# Antibody replacements against a YlmC/YmxH sporulation protein

This site on a YlmC/YmxH family sporulation protein from Bacillota posed a mixed chemical problem. An antibody Fv had to cover a phenylalanine-rich helix and hydrophobic strand residues while accommodating the backbone polar groups and charged side chains around them. All structures and binding effects here, however plausible, were computed rather than measured.

Target sequence: MVKISDMREKEVINIRDGSRIGVIDDVEVDLGKGIVTAIIIPAPGKVFSFFGKNQDLVIHWKDILKIGIDIILVDLKEVE

Starting Fv: VH: QITLKESGPTLVKPTQTLTLTCTFSGFSINTPDFHASWIRQPPGKALEWLASIIFGVKKNYNPSLKSRLTVTKDTSKNQVVLTMTNMDPVDTATYYCARVDSGDNIYWGQGTLVTVSS VL: DIQMTQSPSSLSTSVGDRVTITCRASQDIDDDLAWYQQKPGKAPKLLIYDADTLASGVASRFSGSGSGTDFTFTISSLQPEDVATYFCQQYDDLPPTFGQGTKLEIK

Computed backbone of the complex, before any changes:
């Protein structure tokens, strides 16, 4: 059993280059189907907005490879 | 101490592609919430934001230059790379890379002057 | 794009004087404005953000005020080391844009 609160303690790692993406804060849910559709990594603090968009990063379920005890493995291309 | 250094050609001919590399020292770019940006300053003129890479994977580009810009991260070399196509004399500027950390600090490179001339 | 217009373009004054520089945005940017100091051949240094919040390690003689479209940067008592170009930057909307700068000199 995995609680959403347990997922907030896990670090997201991108398998393509081993990069540490961040820690999730929220999930997206399809209410019609009752399923989780994405995990959300929150936008950083105010100063990050000085040089570009400061938006949350949405990682769709299809890009999640494995949810382990301490780590969520994802497969992300560099995207716009 | 964290330092950033821009490297690449200082003279480029019109129509050529510019490739600039930002090398990070004292800091691994494989970090959560990684944010790096490229900004340029033509001689005697205002700074102009070019591109950012955020979360190490998400890219933003200045809409007026988007078709000419590519920013990439090379974690194995601890570098961020900017490519700008179809250079023109109006693109003559000092090019800076910058990093913003979660403690609201901005770290700038020393800048590199790129002159675009025949 | 949001245009940032600074005034004056240059200023020459004496050590100990109060310095005032203004920045006007072409649209309402709330308080999403930063002020930078740039010395020749150097990268910019952040002094103030959110219009009036002093950045860490920055001397208290620097201050900022304003909201909406009209912003003011002040040096309460000019010091010799304050000779530089000062400029504003908005970060309310993409792309972030910068003022053309105010060159500050000592008489």
């Amino acid at each position: 059993m995995v609680k959403i609160s347990d997922m907030r303690e896990k670090e997201v790692i991108n398998i393509r280059d081993g990069s540490r993406i961040g820690v999730i804060d929220d999930v997206e849910v399809d209410l019609g189907k009752g399923i989780v559709t994405a995990i959300i990594i929150p936008a950083p603090g105010k100063v990050f907005s000085f040089f570009g968009k400061n938006q949350d990063l949405v990682i769709h379920w299809k890009d999640i490879l494995k949810i382990g005890i301490d780590i969520i493995l994802v497969d992300l291309k560099e995207v716009e | 101490q964290i330092t950033l250094k821009e490297s690449g050609p200082t003279l480029v001919k019109p129509t050529q592609t510019l490739t600039l590399t930002c090398t990070f020292s004292g800091f691994s770019i494989n970090t959560p919430d990684f944010h790096a940006s490229w900004i340029r300053q033509p001689p005697g003129k205002a700074l102009e934001w070019l591109a950012s890479i955020i979360f190490g994977v998400k890219k933003n580009y200045n809409p007026s230059l988007k078709s000419r810009l590519t920013v990439t991260k090379d974690t194995s070399k601890n570098q961020v790379v900017l490519t700008m196509t179809n250079m023109d004399p109006v693109d003559t500027a000092t090019y800076y890379c910058a990093r913003v950390d979660s403690g609201d600090n901005i770290y700038w490179g020393q800048g590199t002057l790129v002159t675009v001339s025949s | 794009d949001i245009q940032m217009t600074q005034s004056p373009s240059s200023l020459s004054t004496s050590v100990g004087d109060r310095v005032t520089i203004t920045c006007r945005a072409s649209q309402d940017i709330d308080d999403d404005l930063a002020w930078y100091q740039q010395k020749p051949g150097k990268a910019p240094k952040l002094l103030i953000y959110d219009a009036d919040t002093l950045a860490s390690g920055v001397a208290s003689r620097f201050s900022g005020s304003g909201s909406g479209t009209d912003f003011t940067f002040t040096i309460s008592s000019l010091q010799p080391e304050d000779v530089a170009t000062y400029f504003c930057q908005q970060y309310d909307d993409l792309p972030p844009t910068f003022g053309q700068g105010t060159k500050l000199e000592i008489k």

Binder residues carry HC (heavy chain) or LC (light chain), and unprefixed residues belong to the target. Numbering is sequential along each chain. Each candidate was built on the current lead, initially the starting Fv, and only improvements were carried forward.

## HC Ser37Ala and LC Tyr91Asn

Following HC Ser37Ala and LC Tyr91Asn, the complex was predicted to be about equally stable. The alanine kept serine's contact with Phe51. The asparagine gave up tyrosine's packing against Phe50, but touched Ser49 and formed a backbone hydrogen bond with Lys53, which may have compensated.

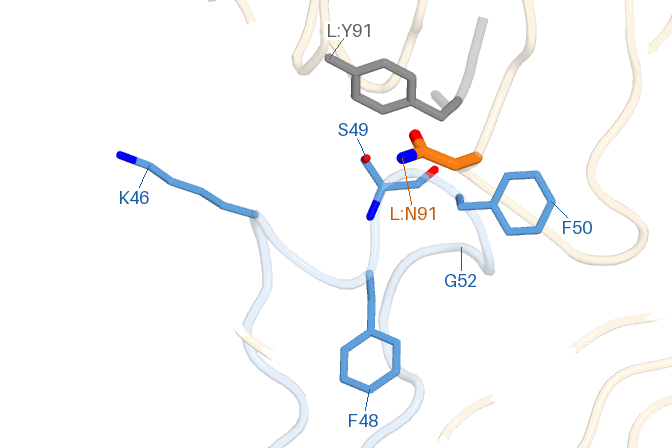
LC Tyr91Asn is shown with the old side chain gray, the new one orange, and target residues including Ser49 and Phe50 blue. Here and below, any dashes link polar atoms that lie close in one sampled model; the text follows the consensus of the predictions, so the two can differ.

## HC Ser52Val

With HC Ser52Val installed, the Fv was expected to bind about as well as the current lead. Serine had hydrogen-bonded to the Phe51 backbone, whereas valine only grazed Phe51 and Gly52. That bond appeared dispensable.

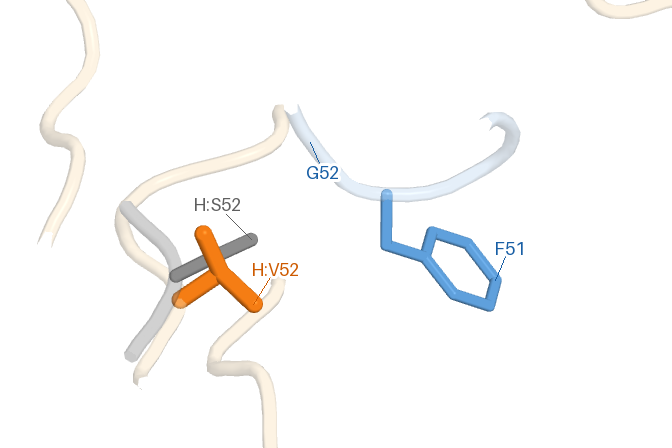
HC Ser52Val is shown with target Phe51 and Gly52.

## HC Phe55Val and LC Tyr91Gln

Under HC Phe55Val and LC Tyr91Gln, predicted affinity went down. The phenylalanine in CDR-H2 had rested against Ile41, Pro44 and Leu57, but valine reached only Ile21. Glutamine kept the Phe50 contact, while hydrogen bonds to the Ile21 and Phe51 backbones disappeared elsewhere. Reduced hydrophobic coverage was a plausible cause, though neither replacement was tested alone.

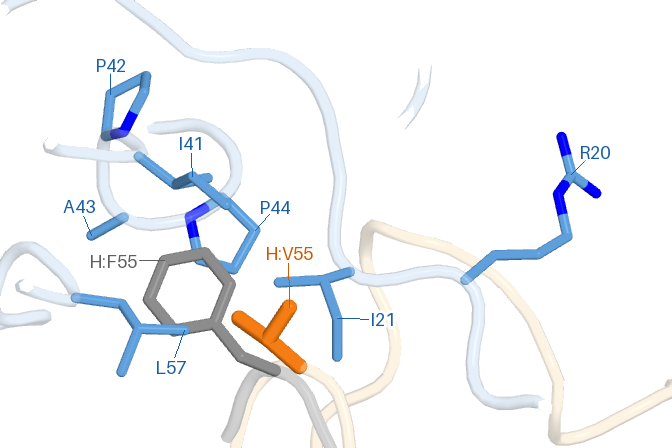
HC Phe55Val is shown with target Ile21, Ile41, Pro44 and Leu57.

## HC Ile106Asp

For HC Ile106Asp, the computed binding call was essentially unchanged. Isoleucine in CDR-H3 had touched Val47, Phe50 and Phe51, while aspartate found no lasting partner. The binder shifted, bringing HC His35, HC Ser52 and HC Ile54 against Phe51 and perhaps offsetting the loss.

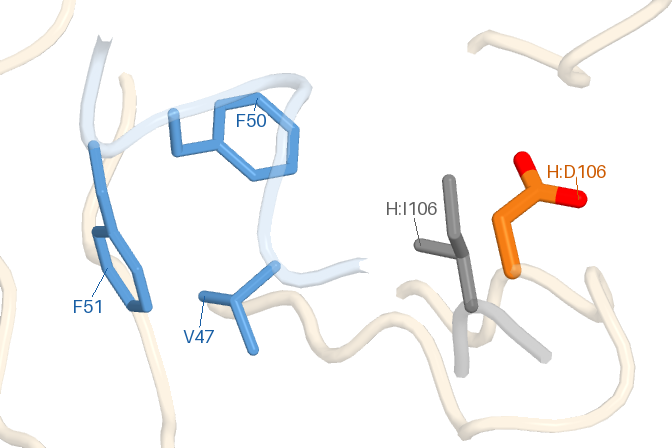
HC Ile106Asp is shown with target Val47, Phe50 and Phe51.

## LC Tyr91Ser

LC Tyr91Ser, compared with the current lead, was predicted to preserve affinity. Serine still met Phe50 and also reached Ser49, suggesting that this CDR-L3 position did not require a ring.

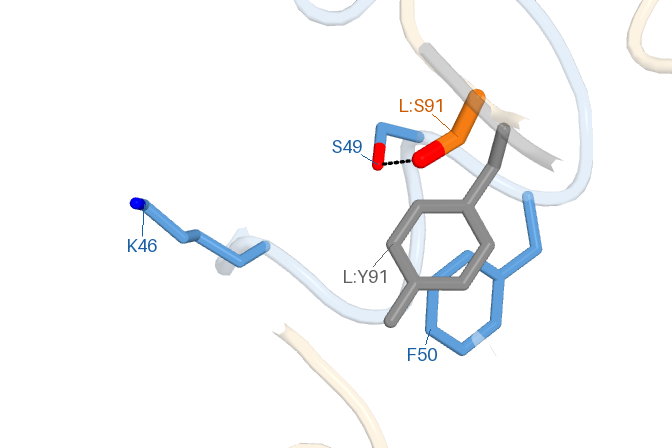
LC Tyr91Ser is shown with target Lys46, Ser49 and Phe50.

## LC Asp50Asn

Following LC Asp50Asn, the modelled complex was about as stable as before. The neutral amide stayed against Lys46 but lost aspartate's salt bridge. LC Asp32 also paired with that lysine, which may have cushioned the change.

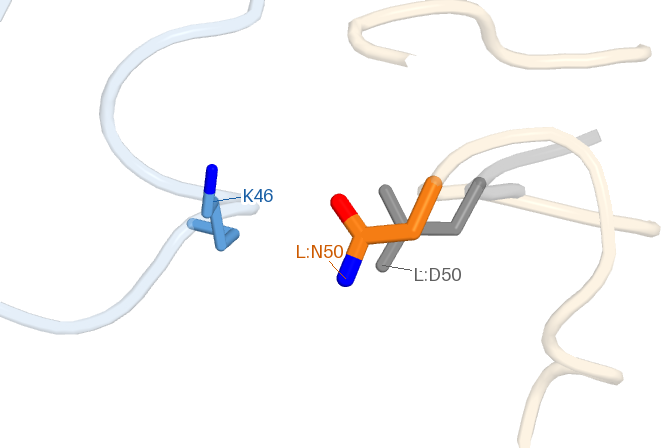
LC Asp50Asn is shown with target Lys46.

## LC Asp31Lys

With LC Asp31Lys installed, the candidate was predicted to be an equivalent binder. Neither side chain engaged the target consistently, probably explaining why this CDR-L1 position tolerated charge reversal.

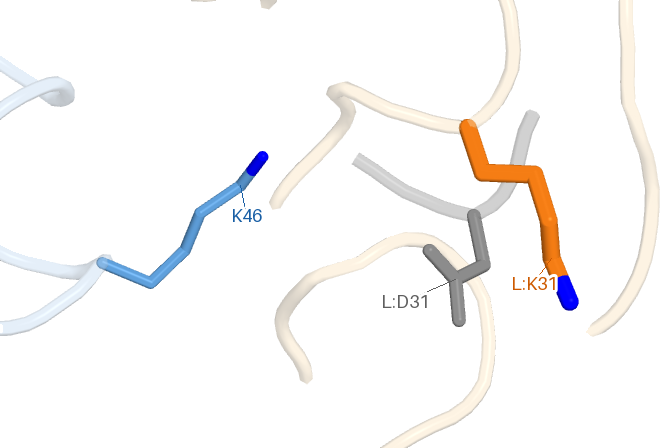
LC Asp31Lys is shown with target Lys46.

## LC Tyr91Gly

Under LC Tyr91Gly, computed affinity held steady. Tyrosine's contact with Phe50 gave way to a backbone hydrogen bond with Lys53. HC Ile39 switched from Phe51 to Phe50, possibly making up for the missing ring.

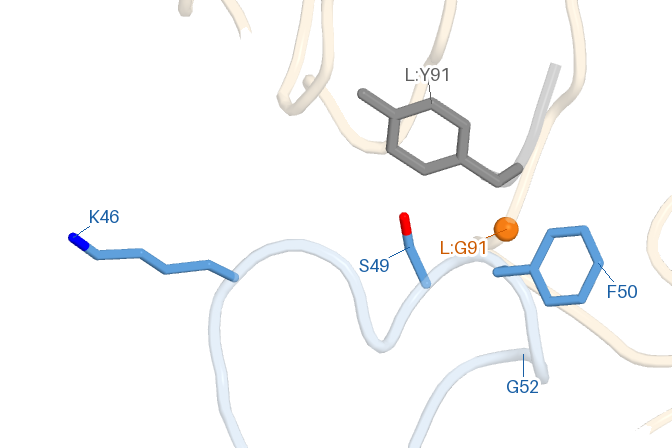
LC Tyr91Gly is shown with target Ser49, Phe50 and Gly52.

## HC Ser37Gly

The binding prediction for HC Ser37Gly was about level with the current lead. Glycine retained little of serine's contact with Phe51, but HC Ser52 now lay against that residue. Removing this small side chain seemed to cost little.

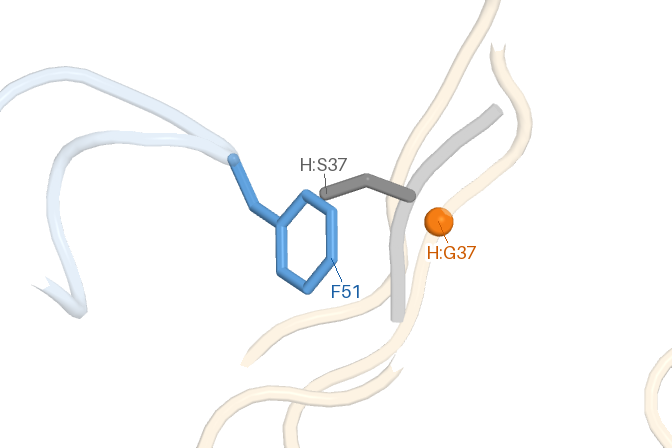
HC Ser37Gly is shown with target Phe51.

## HC Lys58Ile and LC Tyr91Phe

HC Lys58Ile with LC Tyr91Phe was predicted to enhance affinity, and this candidate became the current lead. Lysine had hydrogen-bonded to Gln55 and touched Glu80, whereas isoleucine settled against hydrophobic Leu57 and Val79. Phenylalanine kept the Phe50 contact and added Lys46 and Ser49. Elsewhere, HC His35 gained a hydrogen bond to the Phe51 backbone as HC Trp49 lost one. Better nonpolar packing may have helped, but the gain could not be assigned to either replacement.

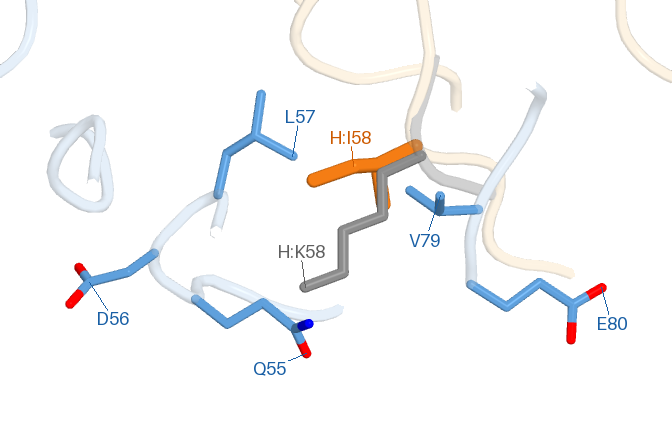
HC Lys58Ile is shown with target Gln55, Leu57, Val79 and Glu80.

## HC Asp33Tyr

Following HC Asp33Tyr, the complex was predicted to be more stable, and the replacement was carried forward. Tyrosine retained this CDR-H1 position's backbone hydrogen bond with Ile21, lay against Gly22, Ile41 and Pro44, and hydrogen-bonded to the Val23 backbone. A ring with a polar tip probably suited this mixture of hydrophobic surface and exposed backbone better than a short carboxylate.

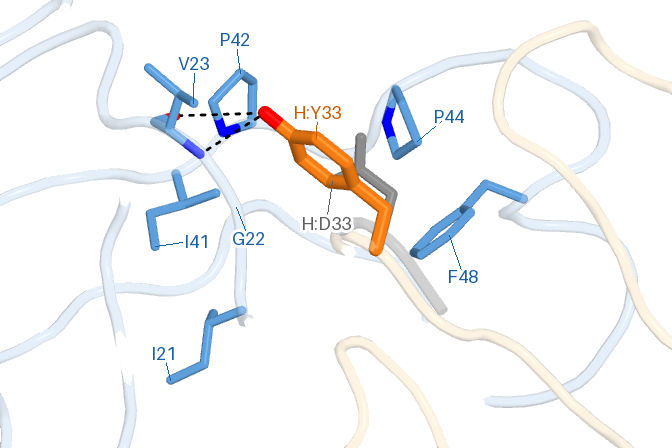
HC Asp33Tyr is shown with target Ile21, Gly22, Val23, Ile41 and Pro44.

## HC Thr31Val

With HC Thr31Val installed, the Fv was expected to bind much as before. Both of these similarly shaped residues merely brushed Arg20, so threonine's hydroxyl apparently contributed little.

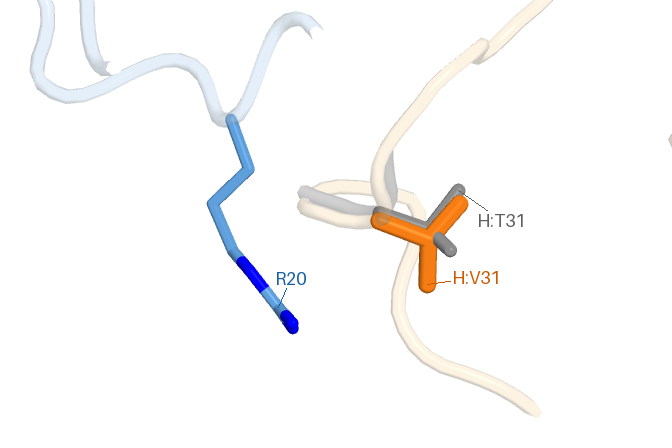
HC Thr31Val is shown with target Arg20.

## HC Ser52Ile

Under HC Ser52Ile, predicted affinity fell. Isoleucine traded serine's hydrogen bond to the Phe51 backbone for packing against Phe48 and Phe51. Meanwhile, HC His35 lost its bond to the Phe48 backbone and its packing against Phe51, and HC Tyr33 lost Pro44. Since valine had been tolerated, albeit in an earlier lead, crowding seemed a likelier cause than the missing hydroxyl.

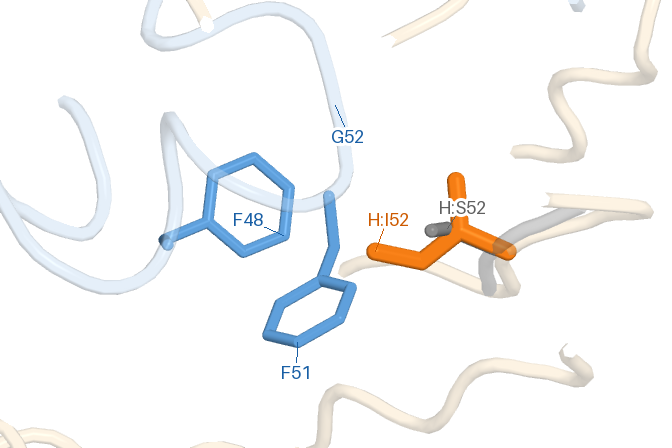
HC Ser52Ile is shown with target Phe48, Phe51 and Gly52.

## HC Ile54His

For HC Ile54His, the computed binding call was about unchanged. Histidine kept isoleucine's contacts with Phe48 and Gly52 and added a hydrogen bond to the Phe51 backbone. HC His35 lost its bond to the Phe48 backbone, possibly cancelling any benefit.

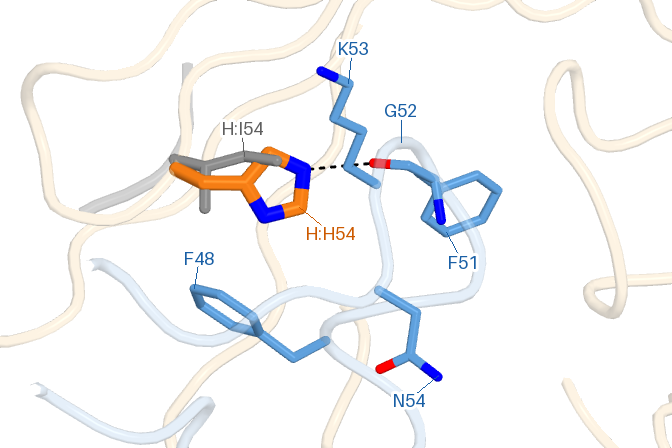
HC Ile54His is shown with target Phe48, Phe51 and Gly52.

## HC Tyr33Arg and HC Ser37Glu

HC Tyr33Arg with HC Ser37Glu was predicted to reduce affinity sharply relative to the current lead. Arginine held on to Ile21, Ile41 and Pro44 but lost Gly22 and the Val23 hydrogen bond. Glutamate, like serine, touched Phe51, now placing a charge beside a hydrophobic residue. The lost tyrosine interactions, the cost of burying charge, or both could have been responsible.

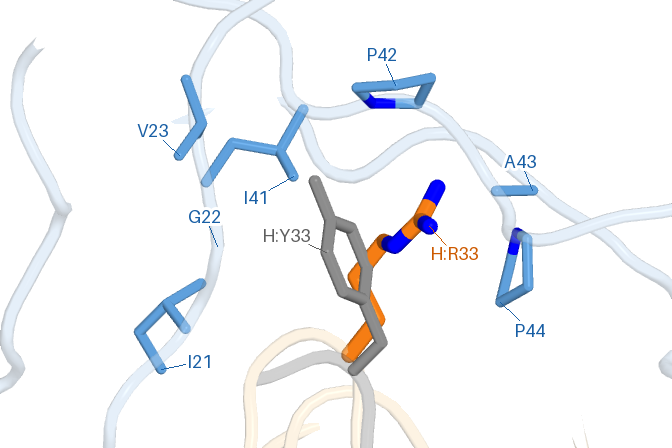
HC Tyr33Arg is shown with target Ile21, Gly22, Val23, Ile41 and Pro44.

## HC Asn30Thr

Following HC Asn30Thr, the modelled complex was more stable, making this candidate the current lead. Asparagine had touched Arg20 and hydrogen-bonded to the Gly18 and Arg20 backbones. Threonine sat against Ser19 and paired backbone to backbone with Arg20. In CDR-H2, HC Val57 left Asn14 for Leu57 and Leu76. The branched side chain may have helped reseat the loops, though the local contacts did not clearly explain the gain.

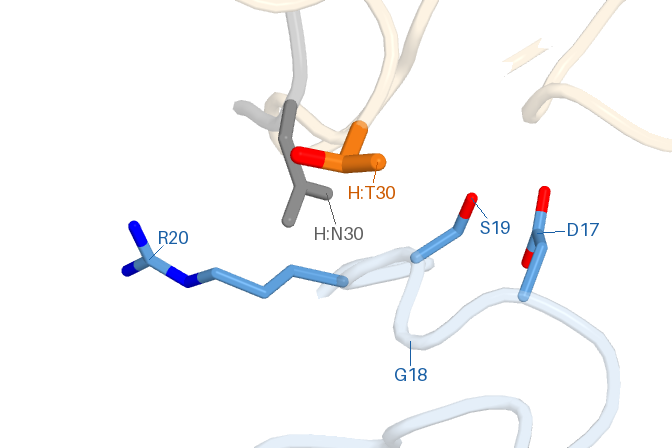
HC Asn30Thr is shown with target Gly18, Ser19 and Arg20.

## LC Tyr49Val

With LC Tyr49Val installed, the Fv was predicted to be a comparable binder. This framework position lost Lys46 but still touched Phe50, for which a smaller hydrophobic group apparently sufficed.

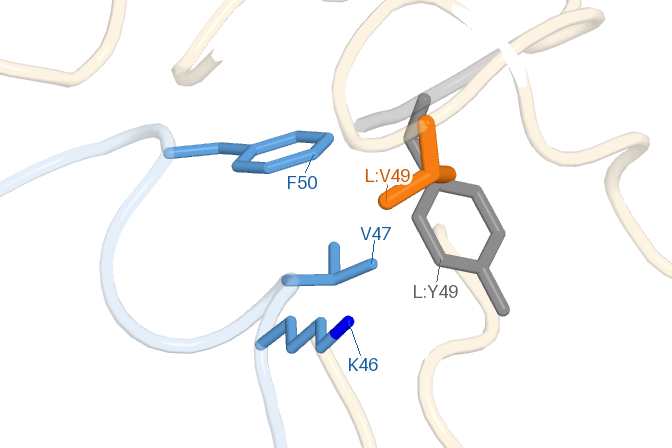
LC Tyr49Val is shown with target Lys46, Val47 and Phe50.

## HC Ser102Thr

Under HC Ser102Thr, expected affinity stayed level. Both residues rested against Pro44, and the added methyl group found no new partner.

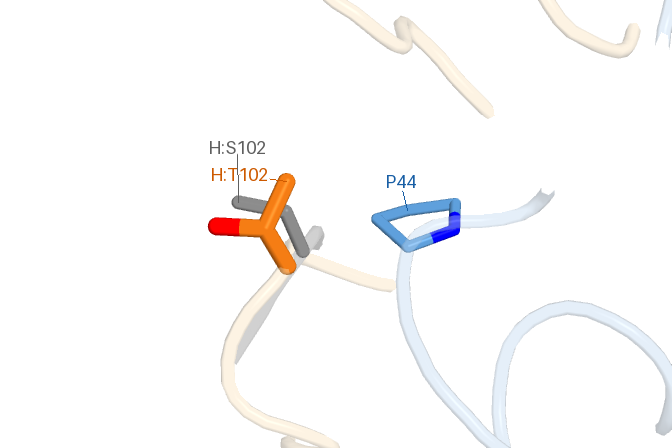
HC Ser102Thr is shown with target Pro44.

## HC Asn30Thr, HC Asp33Tyr, HC Lys58Ile and LC Tyr91Phe together

The best design overall carried these four replacements and was predicted to bind far better than the starting Fv.

Final Fv: VH: QITLKESGPTLVKPTQTLTLTCTFSGFSITTPYFHASWIRQPPGKALEWLASIIFGVIKNYNPSLKSRLTVTKDTSKNQVVLTMTNMDPVDTATYYCARVDSGDNIYWGQGTLVTVSS VL: DIQMTQSPSSLSTSVGDRVTITCRASQDIDDDLAWYQQKPGKAPKLLIYDADTLASGVASRFSGSGSGTDFTFTISSLQPEDVATYFCQQFDDLPPTFGQGTKLEIK

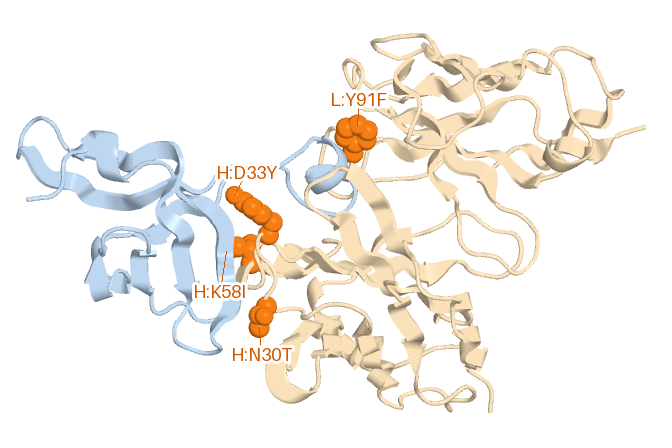
The whole final complex is shown with the target pale blue, the binder pale orange, and side chains that differ from the start as orange spheres.

## What the predictions favored

The favored interface surrounded target Phe48, Phe50 and Phe51 with largely uncharged residues, including HC His35, HC Trp49, HC Val100 and LC Phe91. LC position 91 was permissive, accepting even glycine. Beside Phe51, the predictions supported small neutral residues at HC 37 and nothing bulkier than valine at HC 52.

Along the target's strands, the predictions favored tyrosine at HC 33, which combined aromatic packing with a hydrogen bond to the target backbone, and the compact threonine at HC 30. Each improved predicted binding as a single replacement. An aromatic ring at HC 55 and an aliphatic side chain at HC 58 also appeared to suit the patch around Leu57, though that evidence came from paired replacements.

Salt bridges reached Asp17, Lys46, Glu78 and Glu80, but the only one tested, from LC Asp50, was expendable in the models. The predictions argued against isoleucine at HC 52, against combining HC Phe55Val with LC Tyr91Gln, and most strongly against introducing arginine at HC 33 together with glutamate at HC 37.